# Editing a nanobody against Mycoplasmoides TrmK

The nanobody covers a largely hydrophobic surface of the tRNA (adenine(22)-N(1))-methyltransferase TrmK from Mycoplasmoides, where strands bearing leucine and isoleucine are bordered by loops of mixed chemistry. Every structure and effect on binding described here comes from computation rather than experiment.

Target sequence: MSKKINFICELIPKIEHNLIIDVGCDHGYLSIKLIENKQSKLVINIDNKKEPLNNAIQNVIRHNYQTQIINILNDGLKNLNQKINFCIPNPNYIVIAGIGTNAIIKILQNDNFSIKETNFILQSEGNINQLKNYLKTNNFEIKNEINKIIKERNFNFILMKKL

Starting nanobody: EVQLVESGGGLVQPGGSLRLSCAASGFTSRIFYMAWFRQAPGKEREFVAESFVFEKEPYGASVVGRFTMSRDDSKNTVYLQMNSLRAEDTAVYYCAALVFVRRREVETYWGQGTLVTVSS

Computed backbone of the complex, before any changes:
């Protein structure tokens, strides 16, 4: 498990949440760690690309976590409930990490799916000031901002909620 | 009370077929996710097949092309059609379900299992 994944897990309270969503899940390592740590009953991995999602599926099978980690091919959060014809409960956390600022903004703005009382953990590979300006002007409240050096790289994490 | 009851297991010769059923009862909302698992003696539980309310499959690598999962919403039942059975398919087969119940919390349910024996 990467040190970045471990740090994201540290940002999430050490209790068993009902639901956490990882948007842009890549190989699904965050979901596996969250289940191992008993930080969530269910994790939903979302990716818009088949290959990363298949890697997540194979890792979930390897760890025997199919009843605790669900993998969905979707364009971010866009029309998720409508596409799957199912009303997923509000998650406790949504993680959007390892992608550019423009991609994060697109995920946050582009559907009728609105999640109140959900905590967001954002980690942009792009322009942080652009992201913060977007959040401040679009009814999000930044709760915390953390800069963490991992393997000699600086990573910026934003914890925030939708108003 | 919420229950999952598997049936259809039994003794079958190699190359034969069986159809397993998992009947779900007592659920007050749609089942989000159902899956089949199996456990052979001395081995860990292995994923076989899954079905979401919105999407079919995938299947486990060892059974691709031989097993087919299906769903009958009118009976609230899922099936596992097992063809071209091999000795290594001998196991107890379990049904699992994920639902969002009271206060939309996630709950996982397991059936008691049904034994499949593939032997000459």
């Amino acid at each position: 498990m990467s040190k970045k994944i471990n740090f994201i897990c540290e940002l999430i309270p050490k209790i068993e949440h009902n639901l956490i969503i990882d948007v842009g899940c890549d190989h699904g390592y965050l979901s596996i760690k969250l289940i191992e740590n008993k930080q969530s009953k269910l994790v939903i991995n979302i990716d818009n690309k088949k290959e990363p999602l298949n890697n997540a599926i194979q890792n979930v099978i390897r760890h025997n976590y199919q009843t605790q980690i669900i993998n969905i091919l979707n364009d971010g959060l866009k029309n998720l409930n409508q596409k799957i014809n199912f009303c997923i409960p509000n998650p406790n956390y949504i993680v959007i990490a390892g992608i550019g600022t423009n991609a994060i903004i697109k995920i946050l703005q582009n559907d009728n799916f609105s999640i109140k009382e959900t905590n967001f953990i954002l980690q942009s590979e792009g322009n942080i000031n652009q992201l913060k300006n977007y959040l401040k002007t679009n009814n999000f409240e930044i709760k915390n901002e953390i800069n963490k050096i991992i393997k000699e790289r600086n990573f910026n994490f934003i914890l925030m909620k939708k108003l | 009370e919420v229950q999952l009851v598997e049936s259809g297991g039994g003794l079958v010769q190699p190359g034969g077929s069986l159809r397993l059923s998992c009947a779900a009862s007592g659920f007050t909302s749609r089942i989000f996710y159902m899956a089949w698992f199996r456990q052979a003696p001395g081995k860990e539980r292995e994923f076989v097949a899954e079905s979401f309310v919105f999407e079919k499959e995938p299947y486990g690598a060892s059974v691709v092309g031989r097993f087919t999962m299906s769903r009958d919403d009118s009976k609230n039942t899922v099936y596992l059609q097992m063809n071209s059975l091999r000795a290594e398919d001998t196991a107890v087969y379990y049904c699992a379900a994920l639902v969002f119940v009271r206060r939309r919390e996630v709950e996982t349910y397991w059936g008691q299992g049904t034994l499949v024996t593939v032997s000459s």

Numbering is sequential along each chain, not by an antibody scheme. At the start, binder F32, F52, F54 and F100 cover a patch formed by target L42, I70, I72, I84, F86 and P89. Binder Y33 and framework residues F37, F47 and W110 gather around target Q66 and T67. Each variant is compared with the reference, the best design so far.

## E50Y+F54T+R104E

E50Y+F54T+R104E ranks far worse than the start, which remains the reference. There, CDR2 residue E50 grazes target Q66, F54 covers target I72 and I84, and R104 in CDR3 hydrogen-bonds to target N18 and the C87 backbone. The variant cannot be placed reliably, so its contacts cannot show which edit is responsible.

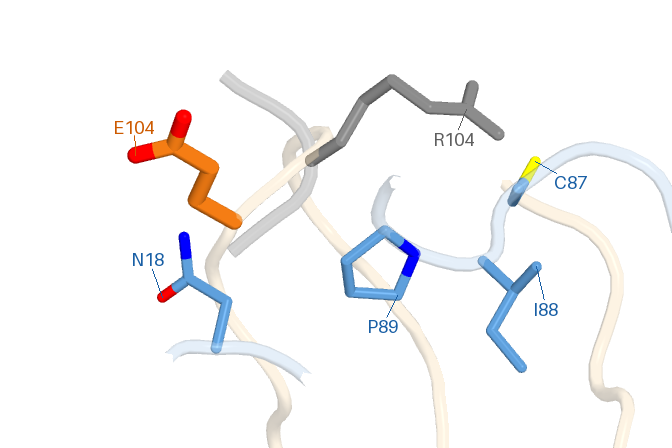
R104E near target N18, C87 and P89, with the old side chain gray, the new one orange and target residues blue. The close-ups each come from a single predicted structure, whose polar contacts are dashed; only those that persist from model to model count as bonds in the text.

## E50Y+F52M+L98S

E50Y+F52M+L98S is predicted to be severely damaging and is dropped. In the reference, binder F52 (CDR2) and L98 (CDR3) both rest on target I70, and L98 also meets target T67. No dependable pose emerges. Lost hydrophobic cover could contribute, as could the bulky tyrosine shared with the previous variant.

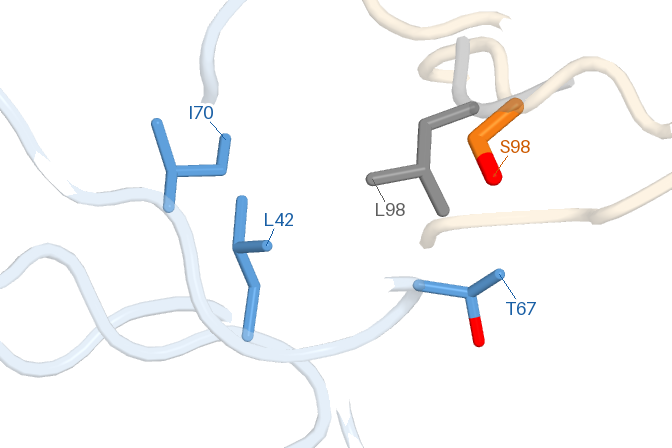
L98S beside target L42, T67 and I70.

## A96Q+F100W

The predicted effect of A96Q+F100W is strongly negative, and the reference stands. Before these CDR3 edits, A96 just reaches target T67, while F100 fits against target L42, F86 and P89. Both replacements are larger, so crowding is plausible, although the variant's placement is too uncertain to confirm it.

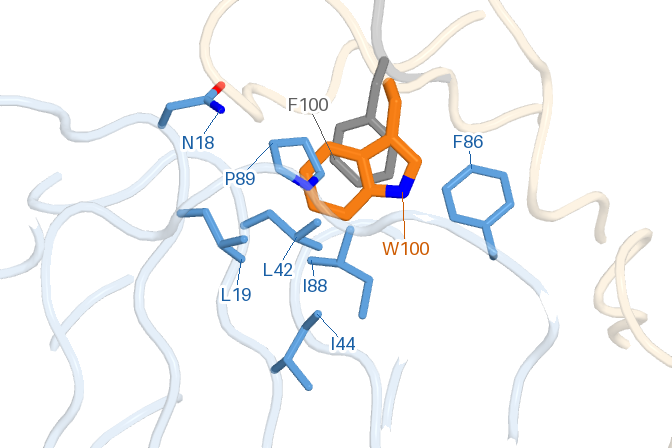
F100W laid onto the earlier design's pose, among target L42, F86 and P89.

## S29R+E105D+T108V

With S29R+E105D+T108V the modelled interface improves, and this variant becomes the reference. In CDR3, the shorter D105 keeps the salt bridge to target K41 and trades contact with target N18 for packing and a hydrogen bond with H17. Binder R104 gains contact with target P91 and a salt bridge to E117.

Binder V108 sits on target T67 as the threonine did, and position 29 in CDR1 makes no consistent contact either way. The new CDR3 contacts may explain the gain, but no edit is isolated.

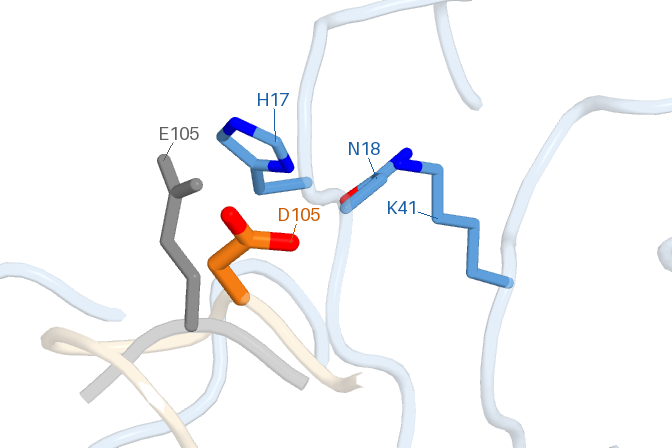
E105D with target H17, N18 and K41.

## L98T+D105H

L98T+D105H is expected to help, and both edits are carried forward. Binder L98 lay against target L42 and T67, whereas the small, polar T98 hydrogen-bonds to the T67 backbone, and binder F32 takes up contact with L42. Binder H105 stays against target H17 but gives up the K41 salt bridge. Satisfying a backbone group while keeping L42 covered may outweigh that loss.

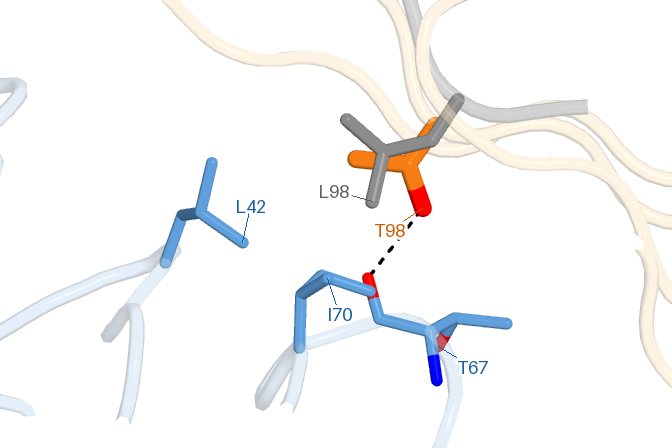
L98T next to target L42, T67 and I70.

## Y59F+R104L

Y59F+R104L ranks worse and is not kept. In the reference, binder R104 lies along target L19, P91 and N92, hydrogen-bonds to the N90 backbone and pairs with E117. Leucine retains only L19, and neighbouring binder R103 also loses its bridge to E117. In CDR2, Y59F removes a marginal contact with target I57. The lost polar contacts seem the likelier cause.

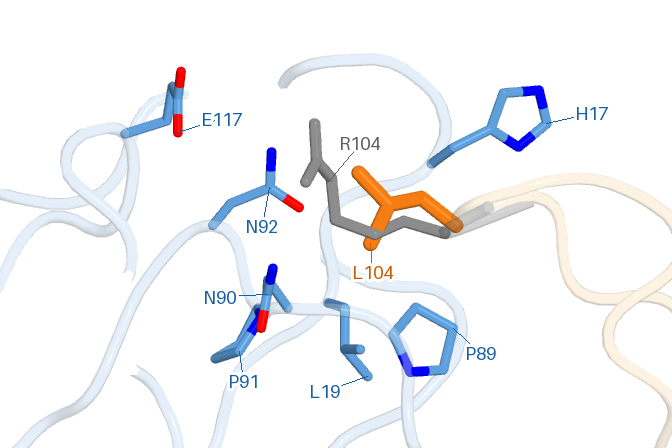
R104L among target L19, N90, P91, N92 and E117.

## T98A+R104W

T98A+R104W is expected to hurt greatly, leaving the reference unchanged. Alanine lacks the hydroxyl that suits binder T98 to the target T67 backbone, and tryptophan cannot replace the charge that R104 offers target E117. Either loss could matter, but the variant has no trustworthy pose to inspect.

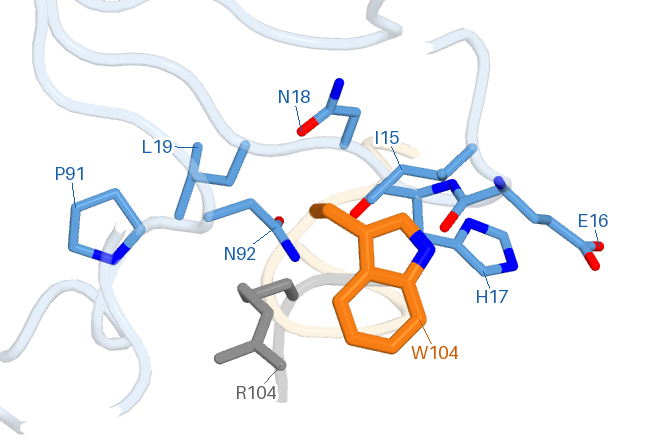
R104W laid onto the earlier design's pose, near target H17, L19, P91 and N92.

## A96L+R103K

The modelled interface deteriorates sharply with A96L+R103K, which is discarded. Binder L96 presses on target T67, which alanine only brushed, while K103 loses the E117 salt bridge and merely skims target P89. The pose shifts, separating binder Y33 from target Q66 and binder F32 from target L42. Both variants that enlarge position 96 fare badly, suggesting little room there, though each carries another edit.

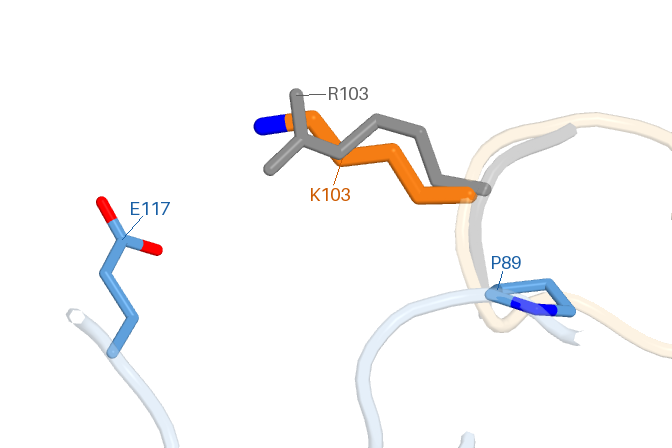
R103K with target P89 and E117.

## F32L+Y33L

F32L+Y33L ranks far worse, so both CDR1 aromatics stay. Binder F32 spans target L42, I44, I70, F86 and I88, whereas leucine reaches only I70 and F86. Binder L33 keeps target I70 but loses Q66, including the backbone hydrogen bond, and T67. CDR3 gains contacts with target N18 and K41 while losing others with L19 and E117. Leucine appears too small to replace the rings at one or both positions.

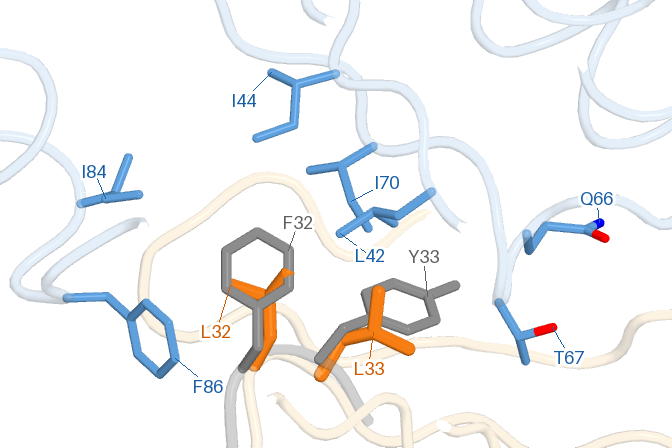
F32L+Y33L facing target L42, I44, Q66, T67, I70 and F86.

## F52V+H105D

For F52V+H105D the predicted effect is negative, and the reference holds. Binder F52 covers target I70, I72 and I84, while valine hardly reaches I70. Binder D105 recovers the salt bridge to target K41 but leaves H17. Despite some new packing elsewhere, binder F32, F100 and R103 lose target L42, L19 and E117, respectively. The cost cannot be assigned to either edit alone.

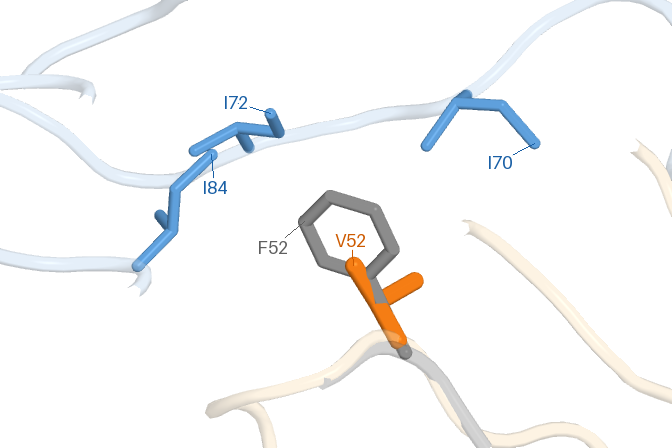
F52V beside target I70, I72 and I84.

## F32M+R103I

F32M+R103I is predicted to be damaging and is set aside. Binder M32 holds target L42, I70 and F86 but misses I44 and I88. Binder I103 rests on target P89 in place of arginine's salt bridge to E117. Reduced hydrophobic coverage and the missing charge pair may both contribute.

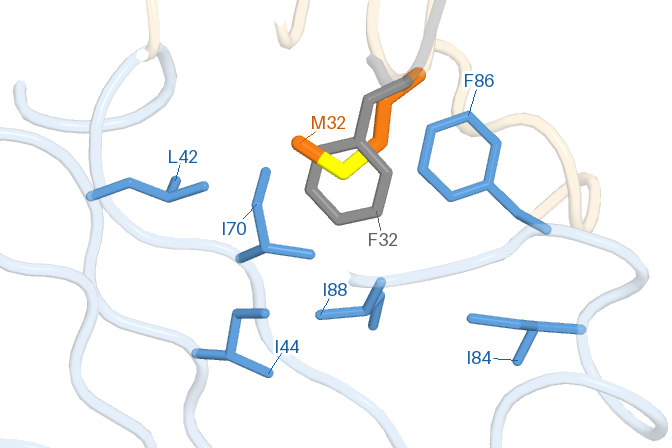
F32M among target L42, I44, I70, F86 and I88.

## F52V+F54G

F52V+F54G ranks better and becomes the reference. Binder V52 keeps target I70 and I72 but releases I84, while G54 gives up I72 and only grazes I84. Their neighbours gain: binder F32 reaches target I72, V53 meets target F86, and R30 settles against target N85.

Removing both rings may let CDR1 and CDR2 sit closer to the target. Since F52V also appears in a variant that ranks worse, the accompanying edit evidently matters.

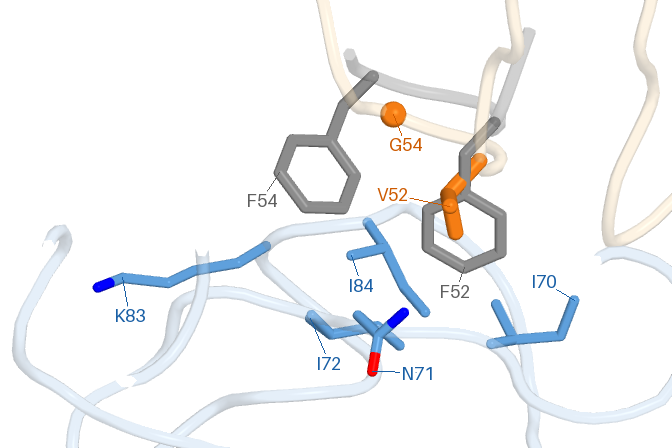
F52V+F54G near target I70, I72 and I84.

## F32I+F100I

F32I+F100I has a strongly negative predicted effect, and neither edit is retained. Of the broad patch under binder F32, isoleucine keeps only target L42 and F86. Binder I100 holds target P89 but loses L19, L42 and F86. The hydrogen bonds from binder R30 and Y33 to the backbone of target N85 and Q66 also disappear. Branched aliphatic side chains seem unable to cover this surface as the flat rings do.

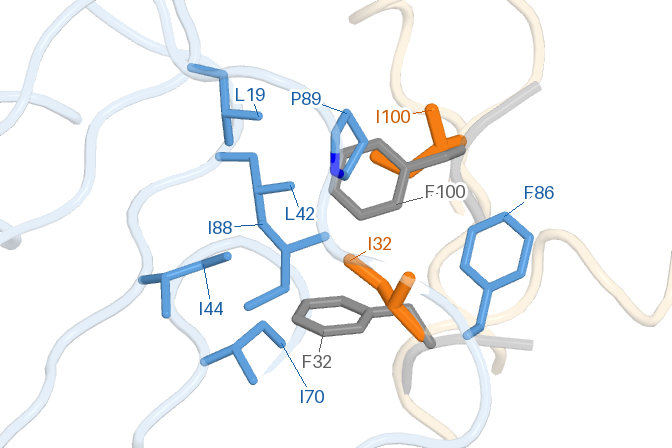
F32I+F100I with target L19, L42, I44, I70, F86 and P89.

## F32L+R104D

Under F32L+R104D the modelled interface deteriorates, so the reference is kept. Binder L32 contacts target I70, C87 and I88, abandoning L42, I44, I72 and F86. Binder D104 hydrogen-bonds through its backbone to target H17 and loses arginine's network around N90, N92 and E117. An acid is probably a poor partner for that glutamate, though the missing ring could matter as much.

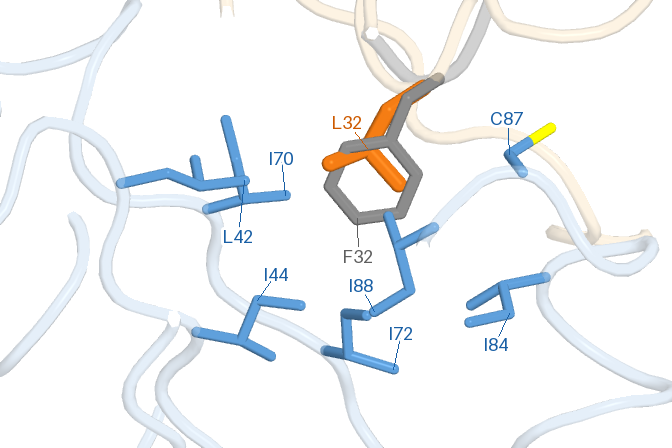
F32L amid target L42, I44, I70, I72, C87 and I88.

## E55Q+P58T

E55Q+P58T is predicted to be advantageous and is adopted. In CDR2, E55 only skirted target N71, whereas neutral Q55 lies against target I72 and L73 and hydrogen-bonds to the L73 backbone. Binder T58 meets target I57, where proline had no lasting contact, although binder Y59 lets go of I57. An amide can donate a hydrogen bond and should be easier than a carboxylate to place beside hydrophobic residues, but the two edits are not separated.

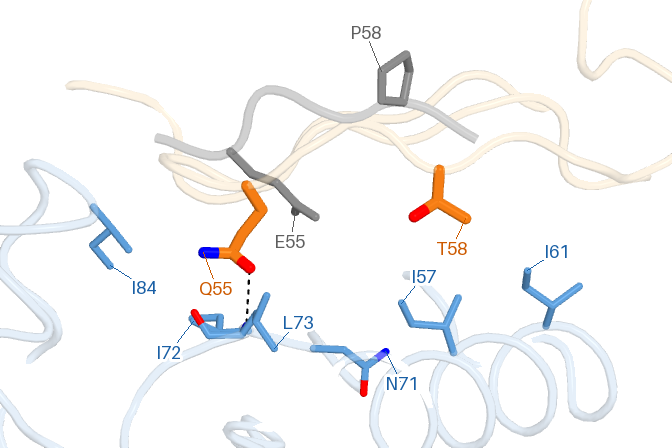
E55Q+P58T alongside target I57, N71, I72 and L73.

## The final design

The best design overall is S29R+F52V+F54G+E55Q+P58T+L98T+E105H+T108V. It ranks far better than the start, and its interface is predicted with confidence.

Final nanobody: EVQLVESGGGLVQPGGSLRLSCAASGFTRRIFYMAWFRQAPGKEREFVAESVVGQKETYGASVVGRFTMSRDDSKNTVYLQMNSLRAEDTAVYYCAATVFVRRRHVEVYWGQGTLVTVSS

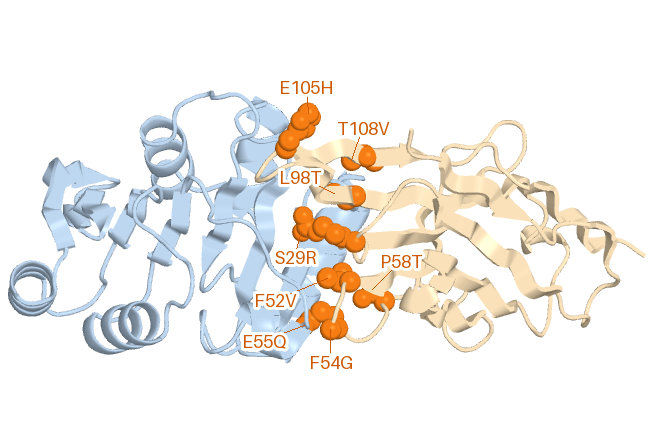
The whole final complex, with the target pale blue, the binder pale orange and side chains that differ from the start as orange spheres.

## What this target wants from a binder

Because edits come in groups, preferences at single positions are inferences. The predictions favor an aromatic core, with binder F32 over target I44, I70, I72, F86 and I88, and binder F100 over target L19, L42, F86 and P89. Binder Y33, supported by the unedited F37 and F47, holds the target's Q66 loop.

Around that core, they favor neutral polar side chains that reach the target backbone, as binder T98 does at T67 and Q55 does at L73. Arginines at binder positions 103 and 104 complement target E117, while binder H105 can rest on target H17 without a salt bridge to K41. Small residues suit positions 52 and 54 when introduced together.

The predictions disfavor variants that replace the core rings with aliphatic side chains, remove either of those arginines, or add bulk at binder positions 50, 96 or 100.